# An antibody Fv against gluconate 2-dehydrogenase

Our target is gluconate 2-dehydrogenase from the Terrabacteria group, possibly just one domain of it. The site spans helices and neighbouring loops, mixing exposed hydrophobic side chains with charged ones.

Here is the target: MADTFLDAHQRETIEAAMARVIPTDDTPGAREAGTIDFLDRYLSGIDYIYALPDGSGFETLTGPRALAWQQRVDHARSVYMSGVVELDKRADNAHGRPFVDLDDGQQDDVLRGLERGTTAPTINYGGPEEPALQQTNAESDLDFFGLLVTHTRQGFLADPIYGGNRGQVGWQTIGFPGPKDLAEVHTGQYTTRQYFSDNPTHRSLQEPS

And here is the starting Fv: VH: QVQLKESGPGLVAPSQSLSITCTVSGFPLTSYDVNWVRQPPGKGLEWLGMISSNGKTNYNSALKSRLSISKDNSKSQVFLKMNSLHTDDTARYYCARFLPYYPDYWGQGTTLTVSS VL: DIQMTQSPASLSASVGETVTITCRASGNAQMQLAWYQQKQGKSPQLLVYYAFPKEDGVPSRFSGSGSGTQYSLKINSLQPEDFGSYYCQHDGSSPKTFGGGTKLEIK

Predicted complex (target, then binder):
Amino acid sequence: MADTFLDAHQRETIEAAMARVIPTDDTPGAREAGTIDFLDRYLSGIDYIYALPDGSGFETLTGPRALAWQQRVDHARSVYMSGVVELDKRADNAHGRPFVDLDDGQQDDVLRGLERGTTAPTINYGGPEEPALQQTNAESDLDFFGLLVTHTRQGFLADPIYGGNRGQVGWQTIGFPGPKDLAEVHTGQYTTRQYFSDNPTHRSLQEPS
Amino acid sequence: QVQLKESGPGLVAPSQSLSITCTVSGFPLTSYDVNWVRQPPGKGLEWLGMISSNGKTNYNSALKSRLSISKDNSKSQVFLKMNSLHTDDTARYYCARFLPYYPDYWGQGTTLTVSS
Amino acid sequence: DIQMTQSPASLSASVGETVTITCRASGNAQMQLAWYQQKQGKSPQLLVYYAFPKEDGVPSRFSGSGSGTQYSLKINSLQPEDFGSYYCQHDGSSPKTFGGGTKLEIK
């Protein structure tokens, strides 16, 4: 099954950048959650967009929906491919090495330089008065930094069937109880939207603890 | 400043061996791949092979039996060796730092003439 | 190994015209494709990487596009400095195969 898109360098570079968005500290970060796997599967094509309710796989998209999602995937592919080069350009100009060879502080400096240009909305995983977990703006409007942040957070908190949230580590980090098995998630019994609306004592992923 | 500079013998007789040195500056060979490309007079570019940051090599399959690429990280040098030269090996030889490692840098190239 | 078939091999055009150069990959190149310009007597210069992003300093009249097995370089409103040779390259994993080239000449 062709479920990847990124080459080794692209994958390693984006994974390092995701680890700066949700770092490993007292709790697991993007690396432990495998958020790079979420992204690589999303970029692989339109075969992994909507999980089937019984958890057996994914819906086959056809017609106008397939066209629209292929355009979104194509856009994301181009943004990430140019974004990897931009990370390496900035890393080389500032530090004489590729982004992956930089230390954490240097990687943060590079990413901070990209942050100023983003118009991406903040994704809130907060209480009942906050928007739903799903992003509220179209991905086609996001630059590299906006997509990186959005997909890192989605990969950290999405249903593991999509490739991230490995071992439910993202859900455990925010105190989301999770189902006894994933069938309940795939059938819509546990949607992250309702959990975040009904459990205001959990903290937003965007809020440092 | 990033630079790559090729140096080689210029003129070599057929059946002999070629050795070209690429001396790099401004970046460590432990962080970047280096590629070799040649261009015969009036013809197109031909990728010859590469040596990765970790020392792994890959070669153009048509030339693999005659090519060897190595490096000395401490001297910032990459070496191209080619055996059993033919007049068809007459070309300008480049070393270059390609994607995925941006920015892209090429040497000026060095001309090899193989003549009887 | 992915082979790159570049066309046309030569192209004559006037200043101000728009031209398109194409590369066909023998398999899905996954947008791992670069375009180079080479002026006579000079080293190749990167124009486009990963199918469409442009190298710094490349004029807006250059654009790359494509996916899968079909890729193109378009040059709008040709300028005198655009004449020379153009090459596509599969820039993913090895081998990093070049196309056969296109000589763009003034008409």

HC and LC mark the binder's heavy and light chains, each numbered sequentially; residues without a chain label are the target's. Every structure and binding effect we discuss is computed, not measured.

At the outset, HC Tyr32 and HC Arg97 engage Asp92, while LC Tyr49 and LC Tyr50 rest against Val85. This Fv is our current lead.

## Aspartate at LC 30, arginine at LC 32

Relative to the start, aspartate in place of LC Gln30 and arginine in place of LC Gln32 make a better predicted binder. Both CDR-L1 glutamines only graze the target, as does the new aspartate. The arginine, long and positively charged, forms a salt bridge with Asp7 and hydrogen bonds to Gln10 and the Phe5 backbone. That suggests it drives the gain, though the changes come together. We carry both forward.

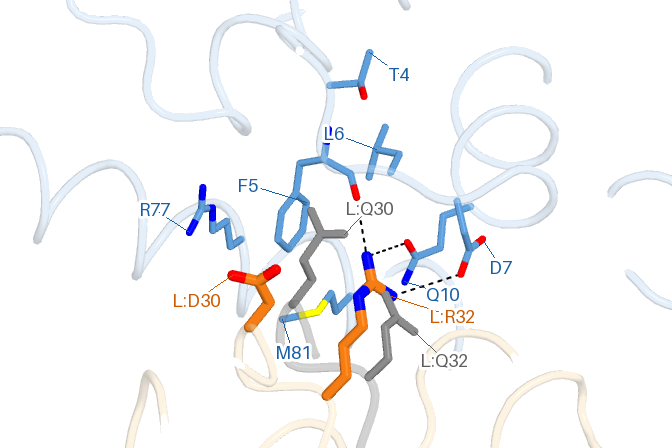
Aspartate at LC 30 and arginine at LC 32 near Phe5, Asp7 and Gln10, with old side chains gray, new ones orange and target residues blue. Throughout, dashed lines are the polar contacts of just the one model drawn; the text follows the consensus of the predictions, so the two can differ.

## Tyrosine at HC 99, histidine at LC 30

The variant with tyrosine in place of HC Leu99 and histidine in place of LC Asp30 is predicted to bind far worse. In the lead, the CDR-H3 leucine lies against Asp88 and Lys89. The variant has no reliable placement, so contacts cannot tell us why it suffers. We keep the lead.

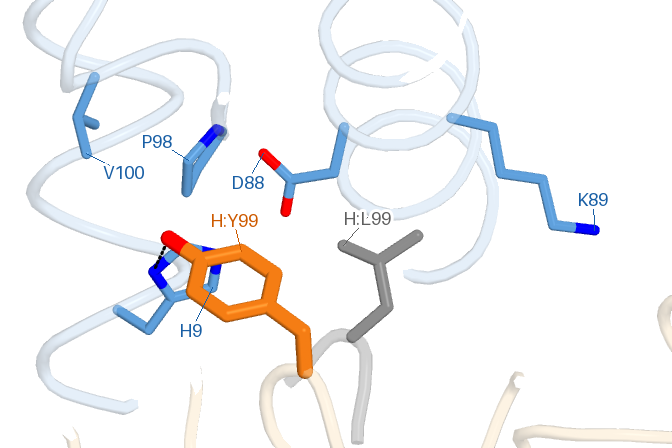
Tyrosine at HC 99, with Asp88, Lys89 and Pro98.

## Phenylalanine at HC 100 and HC 101

According to the structural model, phenylalanine in place of both HC Pro100 and HC Tyr101 decreases binding. Position 100 still meets His9. Position 101, stripped of its hydroxyl, loses its hydrogen bond to Asp7 and its contact with His9. A polar partner for Asp7 may matter, and we drop the pair.

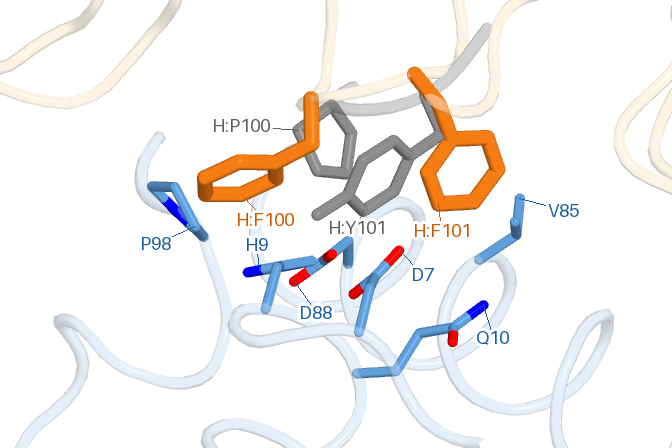
Phenylalanines at HC 100 and HC 101, with Asp7 and His9.

## Glutamine at HC 32, tyrosine at LC 32

With glutamine in place of HC Tyr32 and tyrosine in place of LC Arg32, the binder is predicted to bind far more loosely. The original CDR-H1 tyrosine hydrogen bonds to Asp92 and covers Arg97 and Pro98, while the arginine holds Phe5, Asp7 and Gln10. We may have removed two anchors at once, but the resulting complex is too uncertain to read. The lead stays.

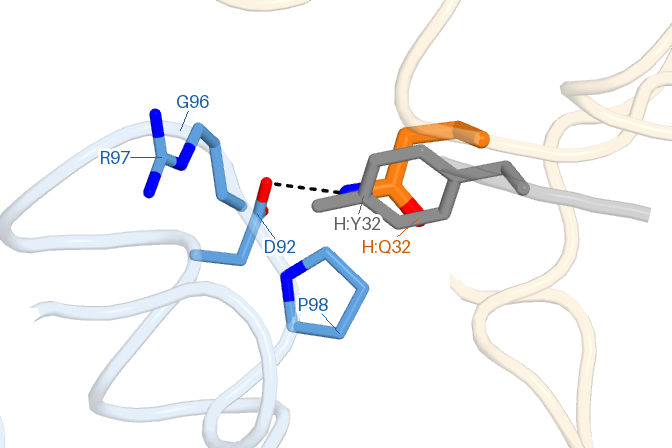
Glutamine at HC 32, with Asp92, Arg97 and Pro98.

## Proline at HC 32, glutamate at LC 30

Proline in place of HC Tyr32, with glutamate in place of LC Asp30, is expected to lower affinity sharply. Again, no dependable complex emerges. Proline has neither tyrosine's reach nor its hydroxyl, making it a likelier cause than lengthening an acid that hardly meets the target. Neither change is kept.

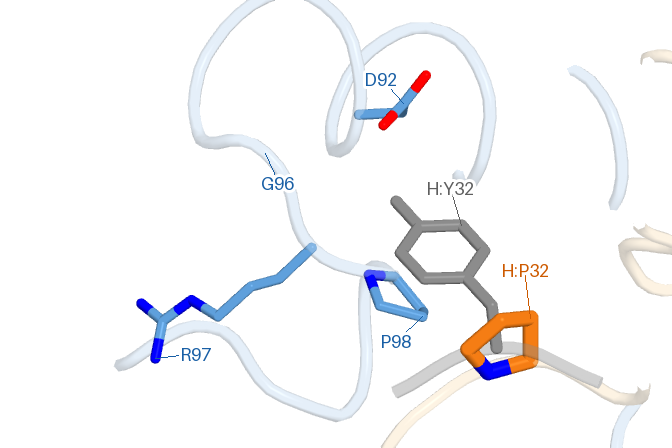
Proline at HC 32, laid onto the earlier design's pose, with Asp92, Arg97 and Pro98.

## Histidine at HC 31, tyrosine at LC 52

Relative to the current lead, histidine in place of HC Ser31 and tyrosine in place of LC Phe52 give a roughly equivalent predicted binder. Histidine preserves serine's hydrogen bond to Asp101 and leans on Arg97 instead of Pro98. In CDR-L2, position 52 loses touch with Ser78, and LC Tyr50 gives up a hydrogen bond to Gln10. Those contacts look dispensable, but the lead stands.

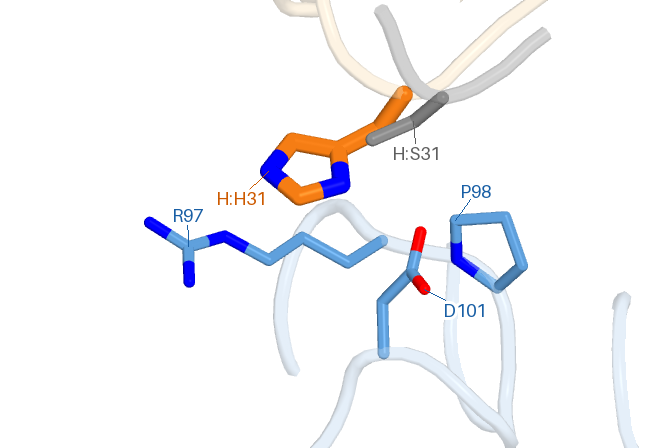
Histidine at HC 31, with Arg97, Pro98 and Asp101.

## Phenylalanine at HC 99, threonine at LC 50

The design with phenylalanine in place of HC Leu99 and threonine in place of LC Tyr50 is predicted to bind about as well. The larger ring extends leucine's contacts to Asp92 and Pro98. Threonine keeps Met81 but loses the bond to Gln10, and the salt bridge from LC Asp56 to Lys89 disappears. Gains and losses may cancel, and we retain the lead. Notice that a ring can fit at HC 99, so bulk alone hardly explains the earlier tyrosine design.

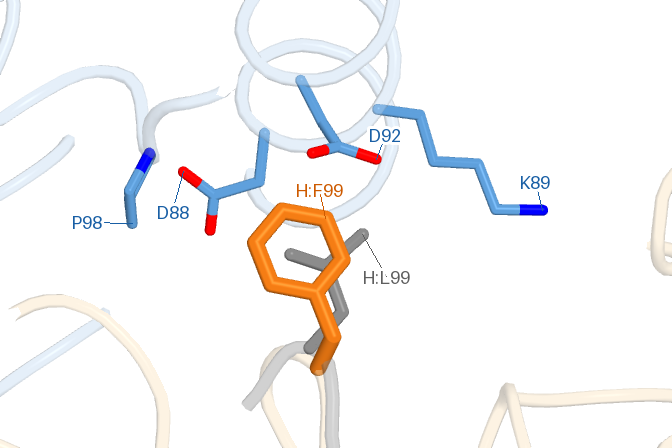
Phenylalanine at HC 99, with Asp88, Lys89, Asp92 and Pro98.

## Tryptophan at HC 97, phenylalanine at LC 50

In the model, tryptophan in place of HC Arg97 and phenylalanine in place of LC Tyr50 greatly decrease binding. The Fv can no longer be positioned with confidence. Tryptophan cannot reproduce arginine's salt bridge with Asp92, nor phenylalanine the bond to Gln10. Since threonine also lacks that bond and is tolerated, the lost charge is our stronger suspect. We discard both.

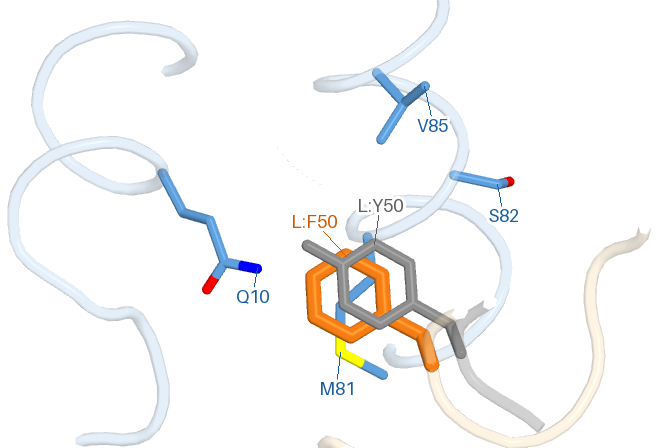
Phenylalanine at LC 50, with Gln10, Met81 and Val85.

## Asparagine at HC 100, threonine at LC 52

After we put asparagine in place of HC Pro100 and threonine in place of LC Phe52, the binder is predicted to bind more tightly. Proline simply rests on His9. Asparagine settles against Val84 and Val85, hydrogen bonding to Asp88 and the Val84 backbone, which proline cannot do. These bonds plausibly outweigh the losses: position 52 leaves Ser78, LC Arg32 loses its salt bridge, and LC Tyr50 releases Gln10. This becomes the current lead.

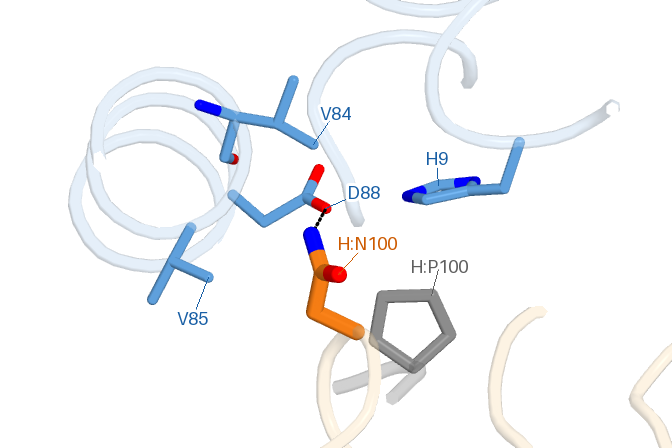
Asparagine at HC 100, with Val84, Val85 and Asp88.

## Asparagine at HC 101, phenylalanine at LC 53

Asparagine in place of HC Tyr101, with phenylalanine in place of LC Pro53, is expected to raise affinity. The small amide sheds tyrosine's packing but keeps a hydrogen bond to Asp7, suggesting the ring is unnecessary. Phenylalanine spreads over Ser78 as well as Ser82, where proline reaches only the latter. LC Asp30 also gains a salt bridge with Arg77. We cannot divide the credit, and both changes go forward.

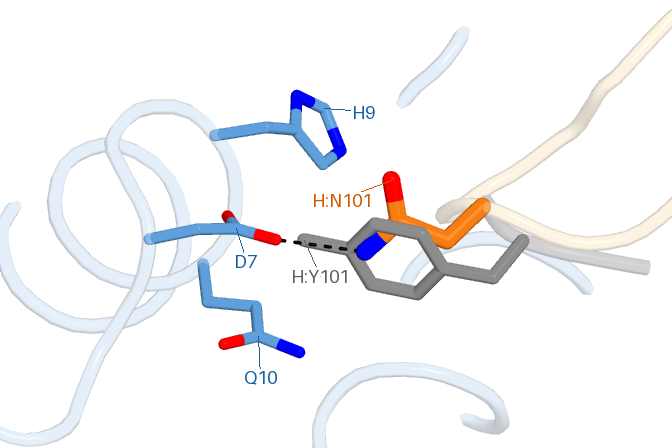
Asparagine at HC 101, with Asp7, His9 and Gln10.

## Leucine at LC 54, glutamate at LC 93

Compared with the current lead, leucine in place of LC Lys54 and glutamate in place of LC Ser93 leave predicted binding about the same. Neither original residue has a lasting target contact, nor does leucine. The CDR-L3 glutamate reaches Asp7, but one acid beside another presumably offers little. The lead is unchanged.

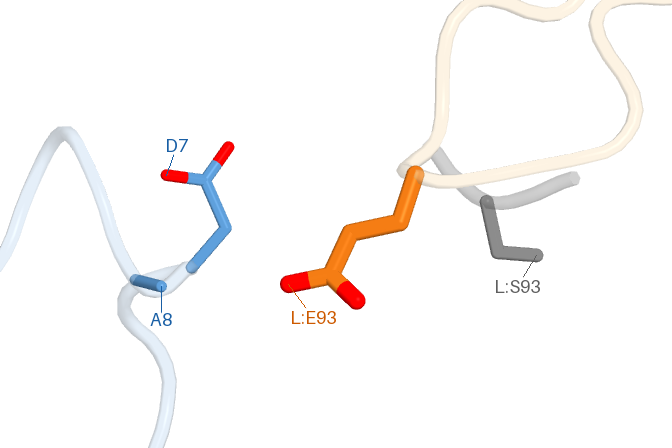
Glutamate at LC 93, with Asp7 and Ala8.

## Methionine at LC 32, phenylalanine at LC 50

The variant with methionine in place of LC Arg32 and phenylalanine in place of LC Tyr50 is predicted to bind much worse. Arginine's packing and backbone hydrogen bond at Phe5 give way to a faint contact with Asp7. Position 50 keeps Met81 but loses Phe5 and Ser78. HC Asn100's hydrogen bonds and the Arg77 salt bridge also vanish, suggesting that the disturbance spreads across both chains. We keep the lead.

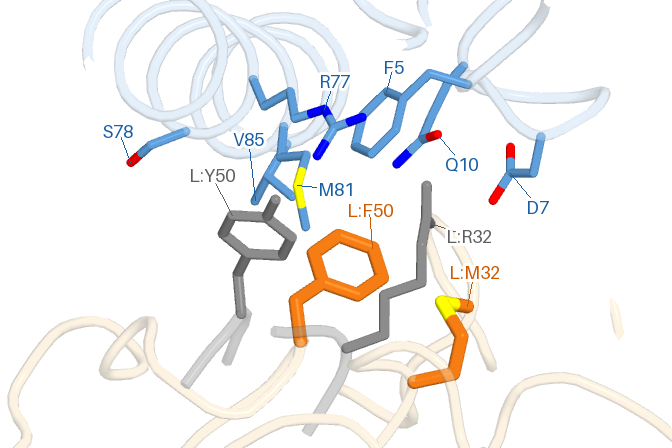
Methionine at LC 32 and phenylalanine at LC 50, with Phe5, Asp7, Ser78 and Met81.

## Leucine at LC 32 and LC 49

According to the model, leucine in place of both LC Arg32 and LC Tyr49 decreases binding greatly. Position 32 again loses Phe5 and only brushes Met81. At framework position 49, leucine scarcely reaches Val85, which tyrosine covers. HC Asn100 loses its bond to Val84 too. Both leucines may be too short, and neither side chain can hydrogen bond. We set them aside.

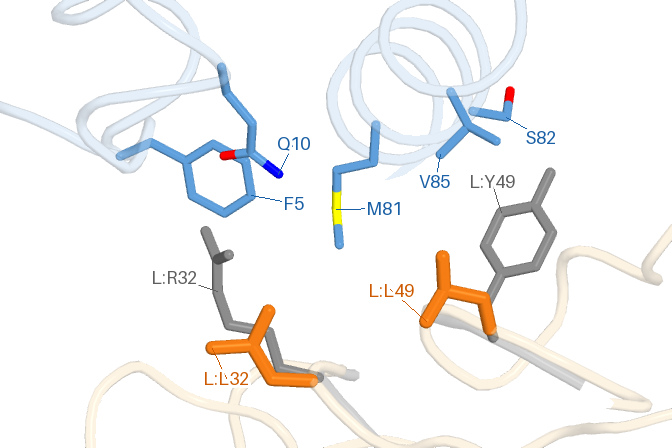
Leucines at LC 32 and LC 49, with Phe5, Met81 and Val85.

## Leucine at LC 30, asparagine at LC 53

With leucine in place of LC Asp30 and asparagine in place of LC Phe53, the binder is expected to bind more loosely. Leucine cannot pair with Arg77, and asparagine merely skims Ser82, leaving Ser78 behind. LC Arg32 regains its salt bridge with Asp7, apparently without making up the difference. The lead stays.

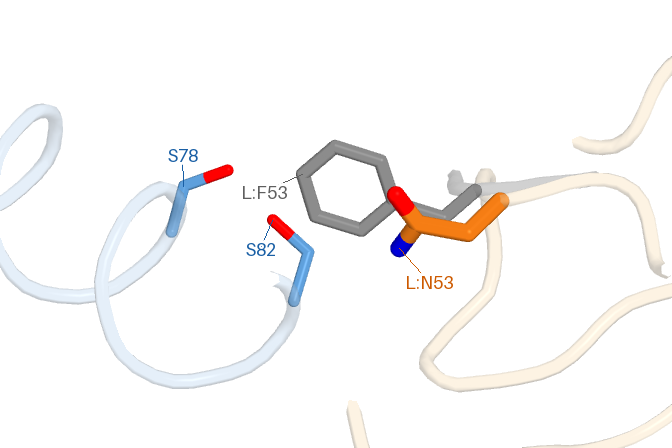
Asparagine at LC 53, with Ser78 and Ser82.

## Lysine at HC 100, isoleucine at LC 49

Lysine in place of HC Asn100, with isoleucine in place of LC Tyr49, is expected to lower affinity. You might imagine lysine pairing with Asp88, but it lies against His9 and Pro98, abandoning asparagine's hydrogen bonds. Isoleucine, like leucine, hardly reaches Val85, and the Arg77 salt bridge goes. Any of these losses could contribute, and we keep neither change.

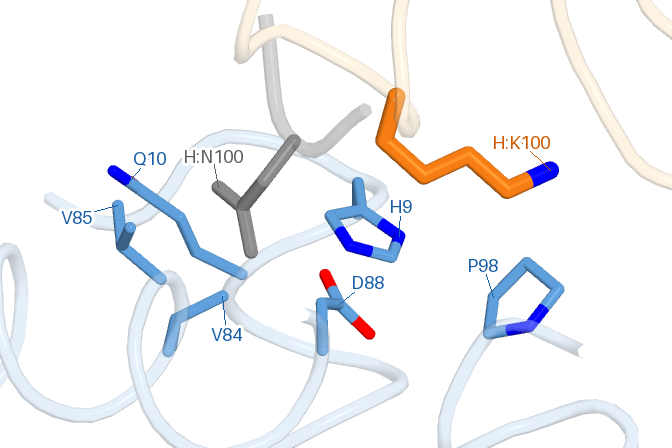
Lysine at HC 100, with His9, Val84, Asp88 and Pro98.

## What this target wants from a binder

Our best design carries HC Asn100 and Asn101 with LC Asp30, Arg32, Thr52 and Phe53. It is predicted to bind far better than the start, through a confidently modelled interface.

Here is its sequence: VH: QVQLKESGPGLVAPSQSLSITCTVSGFPLTSYDVNWVRQPPGKGLEWLGMISSNGKTNYNSALKSRLSISKDNSKSQVFLKMNSLHTDDTARYYCARFLNNYPDYWGQGTTLTVSS VL: DIQMTQSPASLSASVGETVTITCRASGNADMRLAWYQQKQGKSPQLLVYYATFKEDGVPSRFSGSGSGTQYSLKINSLQPEDFGSYYCQHDGSSPKTFGGGTKLEIK

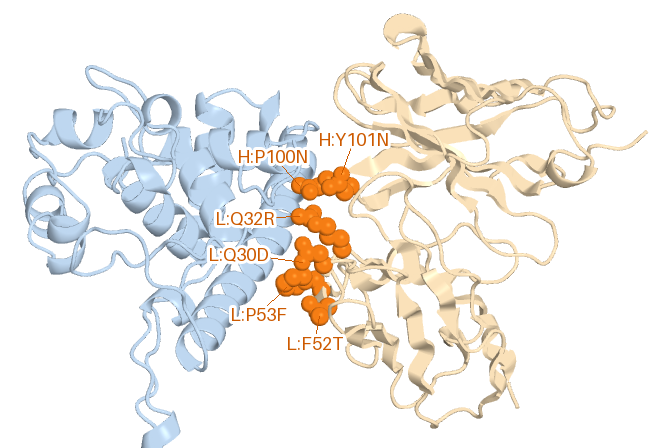
The final complex, with the target pale blue, the binder pale orange and side chains that differ from the start as orange spheres.

Because the changes come in pairs, each preference is an inference. On the heavy chain, the predictions favor well-placed polar groups: tyrosine at HC 32 and arginine at HC 97 for Asp92, asparagine at HC 100 for Asp88 and the Val84 backbone, and a hydrogen-bond donor at HC 101 for Asp7. Between them, HC 99 suits leucine or phenylalanine.

On the light chain, they favor arginine at LC 32 for Phe5, aspartate at LC 30 for Arg77, and aromatic rings at LC 49 and LC 53 along the helix carrying Ser78, Ser82 and Val85. Tyrosine serves at LC 50, though threonine is tolerated in one pairing. HC 31 and LC 52, 54 and 93 appear more forgiving.

The predictions argue against replacing HC Tyr32, HC Arg97 or LC Arg32, shrinking LC Tyr49 to an aliphatic residue, or putting phenylalanine at LC 50. Above all, they discourage trading a hydrogen-bonding anchor for hydrophobic bulk.